Designing a minibinder against a bacterial Kunitz domain protein

A tryptophan sits on one strand of this target, with a phenylalanine on another and several acidic side chains nearby. The target is a bacterial BPTI/Kunitz inhibitor domain-containing protein, and the binder is a 94-residue miniprotein. All structures and binding effects here are computed, and none comes from an experiment.

The target sequence is MRYTLILFIIFLSSCDIFDDEGDQLGTCVFYELNTNYDPPLNEYDCWDDISQTACGGTWYLDQSCSEFCEEKQNEQYTLCNTY

The starting binder is QEELRRRLIEPPKGGFLYEDKNGRIKRLTYTAEAEEVNGRIRVVRVKAEVSAVNSRKARVDRRQMLHMARKILERYGELLPPDVREILEEILRQ

Predicted complex (target, then binder):
Amino acid sequence: MRYTLILFIIFLSSCDIFDDEGDQLGTCVFYELNTNYDPPLNEYDCWDDISQTACGGTWYLDQSCSEFCEEKQNEQYTLCNTY
Amino acid sequence: QEELRRRLIEPPKGGFLYEDKNGRIKRLTYTAEAEEVNGRIRVVRVKAEVSAVNSRKARVDRRQMLHMARKILERYGELLPPDVREILEEILRQ
Repeated sequence: MRYTLILFIIFLSSCDIFDDEGDQLGTCVFYELNTNYDPPLNEYDCWDDISQTACGGTWYLDQSCSEFCEEKQNEQYTLCNTY
Repeated sequence: QEELRRRLIEPPKGGFLYEDKNGRIKRLTYTAEAEEVNGRIRVVRVKAEVSAVNSRKARVDRRQMLHMARKILERYGELLPPDVREILEEILRQ
């Protein structure tokens, strides 16, 4: 009984222990339709070196803004900004 | 054009994080709804929501916060809910 309770408590706590405490830097991308143009542009704002927790948009670990925007520049009616 | 119209109907994904006057981290999200008006696509309504962020790992990137506040005010100013517009203006006054 005594060891069973201790084991159960340890098990419940292990999710927090195995959390990744590091907040890796990645690429944060925002999408918006820019209607200041006719026809409207698909506008991407891409930010390098943003932690996942700081990104209010779409976050990527393994893709830089340079790579992201290089892919997007082949799309018609598309604007890709890097920061 | 049909792909663009589909994107106009869908709400934007996510938002941006800011720090309020009490030091609390909040998330501002918004949806810009567009319609075709006289053959041109225009934003006609902006809905916005503020929610608390309870993660202790949450961080605000000030460059992004300032940029987003400026962009949203410039693009949607008169369409923004007044309380949201005030939040964005306060961010830029820092």

Each candidate makes one or two substitutions in the parent sequence, meaning the best design so far, and is compared with it.

Which way does affinity move with Lys71→Trp + Arg75→Phe? Sharply downward, the prediction says. In the parent sequence these residues on the binder's second helix form salt bridges, Lys71 with the target's Glu32 and Asp45, and Arg75 with its Glu32 and Glu43. The tryptophan lies against Glu32 and hydrogen-bonds to Glu43, while the phenylalanine touches the target's Asn34. Neither offsets the negative charge, which probably explains the loss.

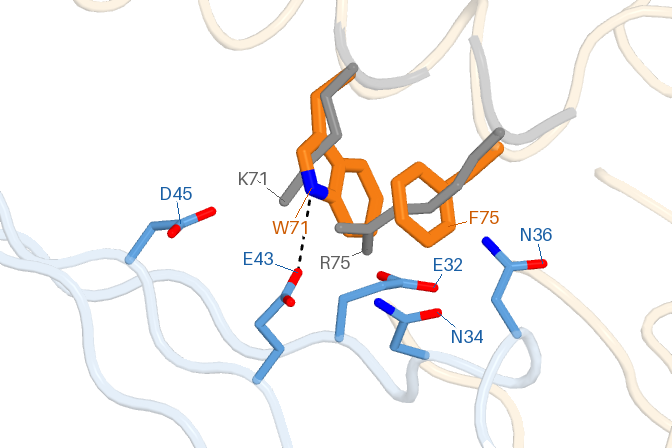
Lys71→Trp + Arg75→Phe near Glu32, Glu43 and Asp45, with old side chains in gray, new ones in orange and target residues in blue. Only one of the repeated predictions is pictured each time, with dashes for its possible hydrogen bonds; a bond that most other predictions lack is treated as absent in the text.

Does Phe16→Gly + Arg59→Gln damage binding? It does; predicted binding suffers. Gln59, in a binder loop, hydrogen-bonds to the target's Ser51 and rests on its Ala54, where arginine made only glancing contact. Position 16, on the first strand, hardly reaches the target either way, but the binder's Met68 loses touch with the target's Phe30. Glycine may loosen the strand, though the pair cannot be separated.

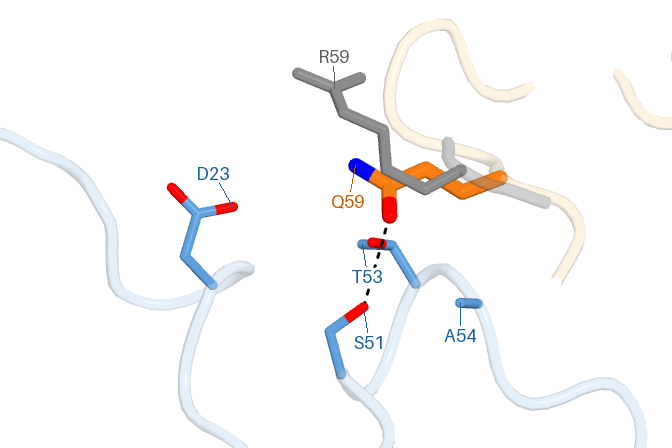
Arg59→Gln beside the target's Ser51, Thr53 and Ala54.

What about Ala58→Val? It impairs predicted binding. Valine presses against the target's Thr53, which alanine only grazes, and the backbone of the binder's Lys57 loses its hydrogen bond to that threonine. A larger side chain may disturb how this loop sits.

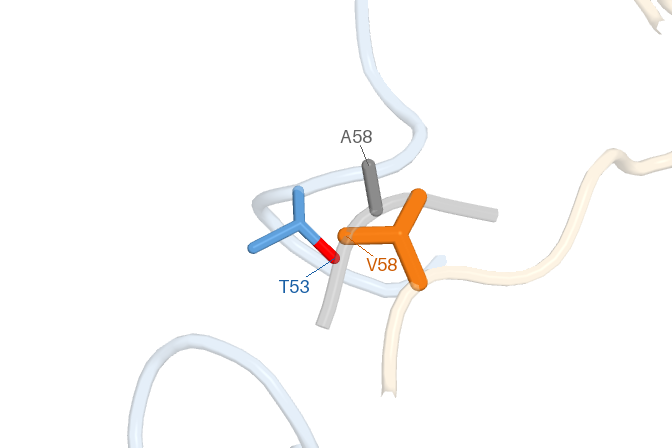
Ala58→Val beside the target's Thr53.

What consequence does Gln64→Trp + Met68→Val have? Essentially none for modelled binding. Both sit on the second helix. Tryptophan keeps glutamine's contacts with the target's Phe30 and Trp47 and adds Cys28 and Gly56, while valine still meets Phe30. Elsewhere, the binder's Asp61 leaves the target's Ile50 and its Lys71 loses the bridge to Glu32, so gains and losses may cancel.

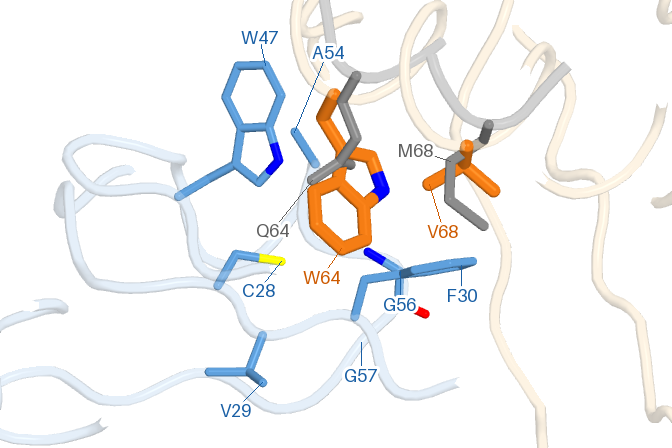
Gln64→Trp + Met68→Val with the target's Cys28, Phe30, Trp47 and Gly56.

Where does affinity go with Leu8→Val + Tyr30→Lys? In the model, it stays about level. On the binder's second strand, lysine replaces tyrosine's hydrogen bond to the target's Glu32 with a salt bridge, apparently a fair exchange. Loop position 8 goes from brushing the target's Leu33 to resting on its Tyr60, with no net benefit to the pair.

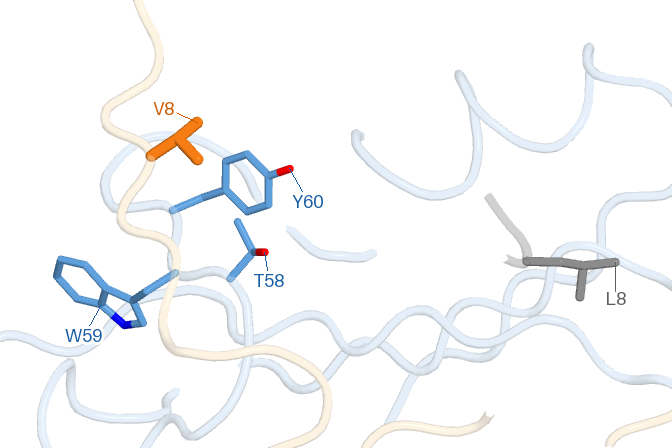
Leu8→Val near the target's Thr58, Trp59 and Tyr60, with the old binder overlaid on the new pose.

Does Arg7→Ala + Ala58→Asn hurt? Yes, predicted binding suffers badly. Shortening Arg7, on the binder's first helix, removes its contact with the target's Tyr31. Asn58, like alanine, only skims the target's Thr53. The contacts hardly explain so large a drop, but enlarging position 58 again coincides with a loss.

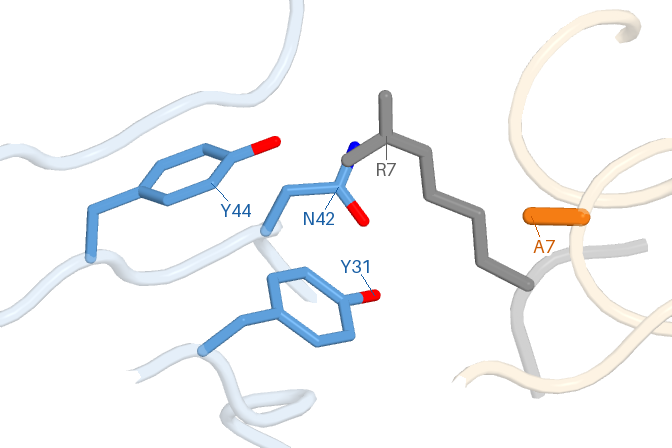
Arg7→Ala near the target's Tyr31, Asn42 and Tyr44.

And Gly15→Leu + Lys71→Tyr? The pair severely impairs predicted binding, and the binder cannot be placed on the target with confidence. In the parent sequence, Gly15 on the first strand lies just off the target's Phe30 and Gly56, and Lys71 bridges its Glu32 and Asp45. Crowding at one position or lost charge at the other could be responsible.

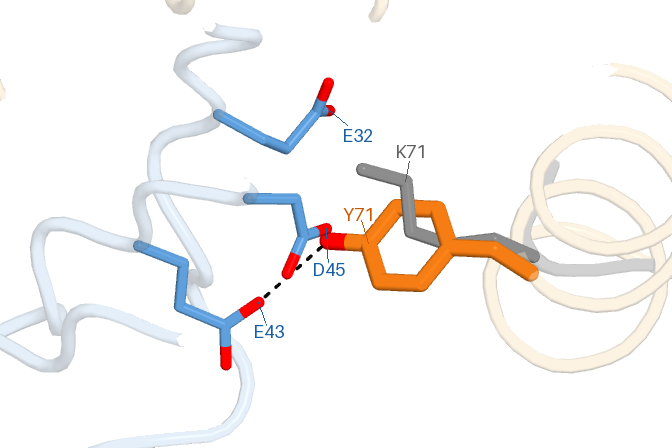
Lys71→Tyr with the target's Glu32, Glu43 and Asp45.

What does Gly15→Ser + Leu17→Tyr do to binding? It is predicted to become stronger. On the first strand, serine adds a hydrogen bond to the backbone of the target's Gly56, and tyrosine takes over leucine's contact with Ala54. The binder's Arg59 also gains a backbone-to-backbone hydrogen bond with the target's Thr53. A small hydroxyl-bearing side chain plausibly suits exposed backbone, although neither substitution is tested alone. Both enter the parent sequence.

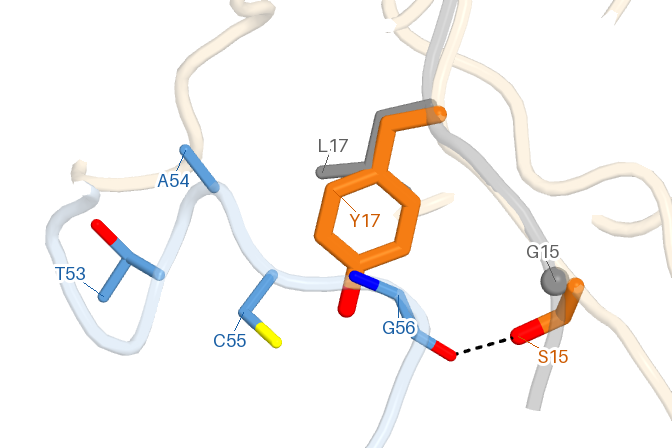
Gly15→Ser + Leu17→Tyr beside the target's Thr53, Ala54, Cys55 and Gly56.

Which direction does affinity take with Ser15→Phe + Ile41→Gln? Steeply downward, by prediction. Phenylalanine lies against the target's Cys55 and Gly56, and a bond between backbones replaces serine's hydrogen bond, but the binder's Arg59 loses its link to Thr53. Gln41, on the third strand, touches the target's Pro40 just as isoleucine does. Taken with the leucine candidate, this suggests that position 15 has little room, though both come with a second substitution.

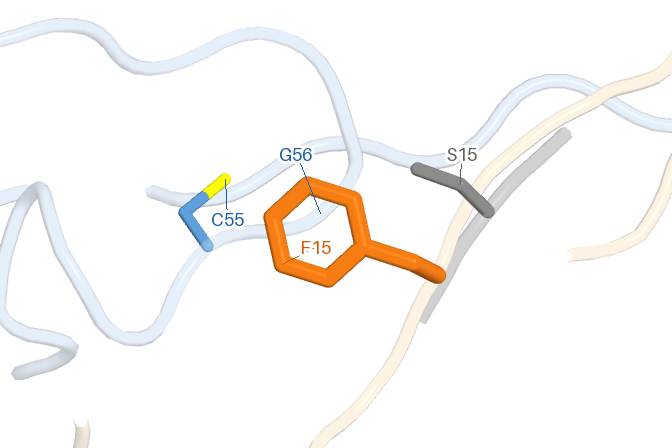
Ser15→Phe beside the target's Cys55 and Gly56.

Does Gln64→Ile damage binding? It doesn't; predicted binding improves. Isoleucine keeps the second helix in contact with the target's Phe30 and Trp47 and also reaches Ile50. Those three form a hydrophobic patch, which a compact nonpolar side chain probably fits better than a polar amide does. The substitution stands alone, so it earns the credit, and it joins the parent sequence.

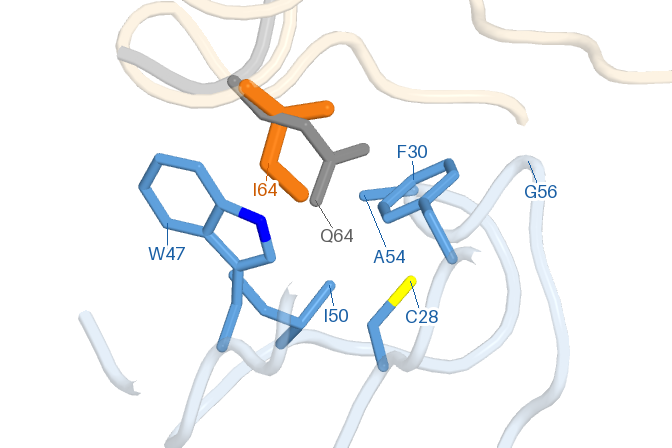
Gln64→Ile among the target's Phe30, Trp47 and Ile50.

How about Arg7→Glu + Arg59→His? There is no real effect on computed binding. Glutamate gives up the hydrogen bonds that Arg7 now makes to the target's Tyr31 and Asn42. Histidine stays against the target's Ala54 and hydrogen-bonds to Ser51 and Thr53, replacing the link between backbones. The binder's Ser15 also loses its bond to Gly56. Neither arginine appears essential, which points toward Asn58 as the likelier problem in the earlier Arg7→Ala pair.

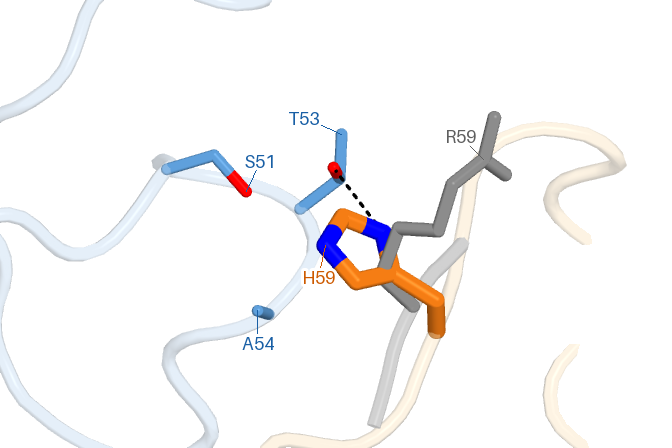
Arg59→His beside the target's Ser51, Thr53 and Ala54.

What follows from Pro12→Lys + Ala58→Ser? Modelled binding becomes weaker. Lysine retains this loop position's contact with the target's Tyr31, and serine remains at the fringe of its Thr53. The binder's Leu4 and Arg7 lose their contacts with Leu33 and Tyr31, but the previous candidate tolerates that. The cause is uncertain, although valine, asparagine and serine at position 58 all appear in poorer candidates.

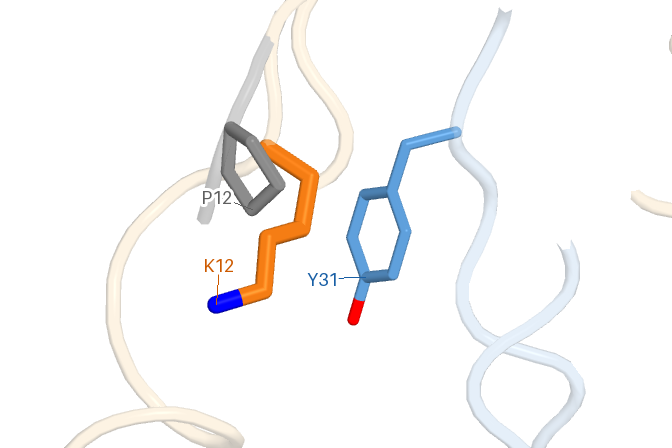
Pro12→Lys beside the target's Tyr31.

Which way does Tyr76→Phe send affinity? Far downward, according to the model. Only a hydroxyl is removed from this second-helix residue. The ring still lies against the target's Glu32, but the hydrogen bond is gone, as is the contact between the binder's Leu4 and the target's Leu33. Covering a carboxylate without giving it a polar partner is costly, and that is the likely explanation.

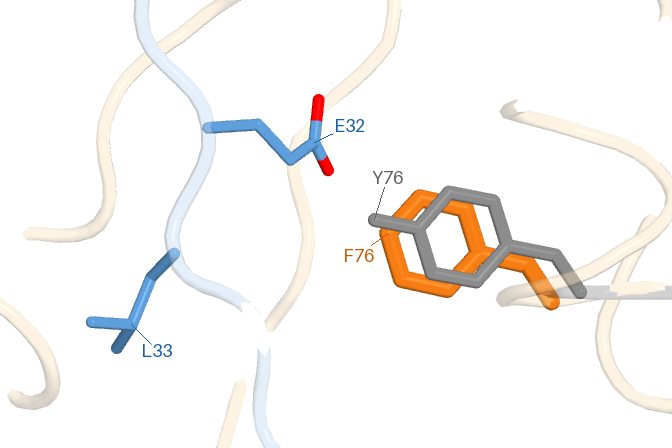
Tyr76→Phe beside the target's Glu32 and Leu33.

Is binding harmed by Pro12→Phe + Lys57→Glu? No, it is predicted to hold steady. Phenylalanine shifts position 12 from the target's Tyr31 to its Glu32 and Leu33. Glu57 loses the backbone hydrogen bond to the target's Thr53, while the binder's Arg59 settles against that residue. Both loop positions seem to allow some rearrangement.

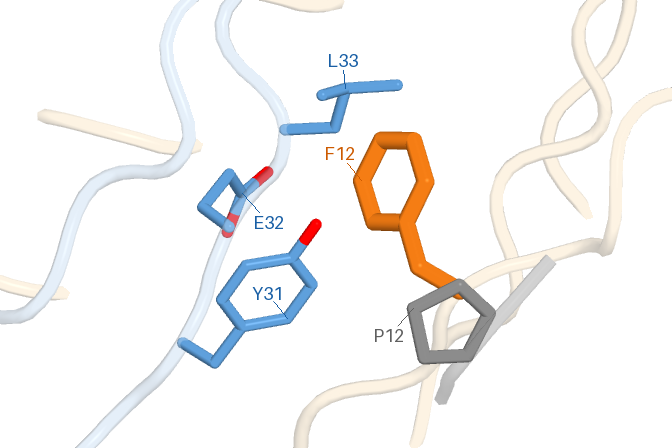
Pro12→Phe near the target's Tyr31, Glu32 and Leu33.

Briefly, what of Ala34→Leu + Met68→Gln? The pair improves predicted binding. Leucine extends from the second strand to the target's Thr35, with which alanine has no lasting contact, and the binder's Ile41 joins it there. Glutamine keeps methionine's contact with the target's Phe30. The binder's Pro12 gains Glu32 and Leu33, while its Leu4 and Arg7 let go. Extra packing around Thr35 may be the benefit, but neither substitution is isolated. Both pass into the parent sequence.

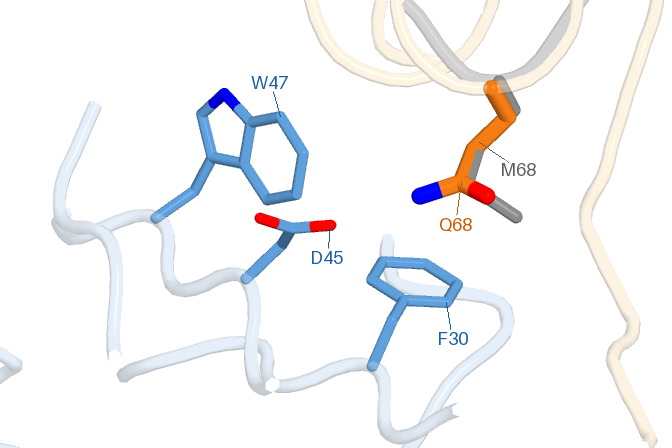
Met68→Gln near the target's Phe30, Asp45 and Trp47.

What consequence does Tyr30→His + Arg59→Lys have? Little or none for predicted binding. Histidine reproduces tyrosine's packing and hydrogen bond with the target's Glu32, and lysine preserves arginine's contacts with its Thr53 and Ala54. The binder's Lys71 switches its salt bridge from Glu32 to Asp45. Each new side chain seems able to do the old one's job.

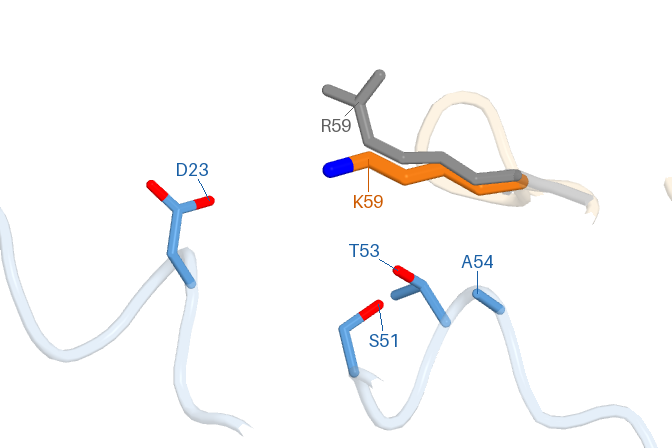
Arg59→Lys near the target's Ser51, Thr53 and Ala54.

Where does affinity move with Lys57→Thr? Almost nowhere, in the prediction. Threonine loses the loop's backbone hydrogen bond from this position to the target's Thr53, and the binder's Tyr17 slips off Ala54. As with glutamate here, the bond looks dispensable, so its loss alone probably does not explain the Ala58→Val result.

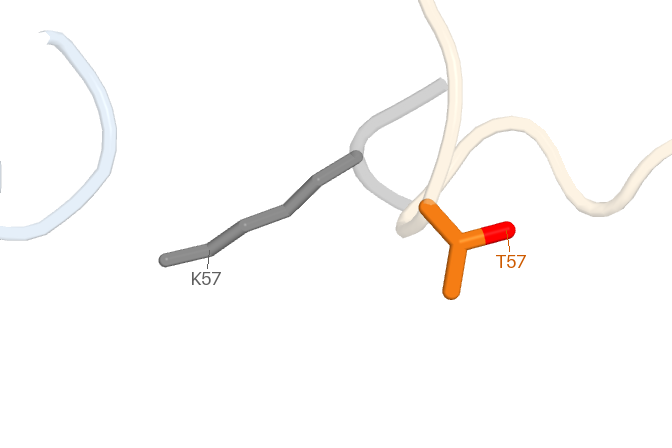
Lys57→Thr, with the old binder overlaid on the new pose and no target residue close enough to draw.

The best design carries Gly15→Ser + Leu17→Tyr + Ala34→Leu + Gln64→Ile + Met68→Gln. It is predicted to bind far better than the starting binder, with a confidently modelled interface.

Its sequence is QEELRRRLIEPPKGSFYYEDKNGRIKRLTYTAELEEVNGRIRVVRVKAEVSAVNSRKARVDRRIMLHQARKILERYGELLPPDVREILEEILRQ

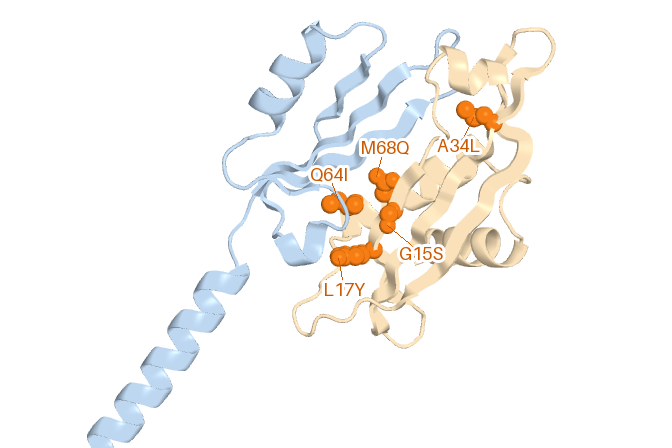
The final complex, with the target in pale blue, the binder in pale orange and side chains that differ from the start as orange spheres.

So what does this target want? The predictions favor a second helix that serves two kinds of surface. The hydrophobic patch of the target's Cys28, Phe30, Trp47 and Ile50 suits isoleucine at binder position 64, flanked by His67 and Gln68; tryptophan at 64, tried alongside Val68, brings no gain. The target's acidic Glu32, Glu43 and Asp45 suit charged and hydrogen-bonding partners: the binder's Lys71, Arg75 and especially Tyr76 with its hydroxyl. Binder position 30 also faces Glu32 and accepts tyrosine, histidine or lysine, all able to bond with a carboxylate.

Around the edges, the predictions favor a small residue at binder position 15 with tyrosine at 17, near the target's Ala54 and Gly56, and leucine at 34 against its Thr35, though these gains come from paired substitutions. Binder positions 7, 57 and 59 look more forgiving. The changes to avoid are aromatic replacements for the basic residues at 71 and 75, loss of the hydroxyl at 76, and probably bulk at 15 or anything larger than alanine at 58.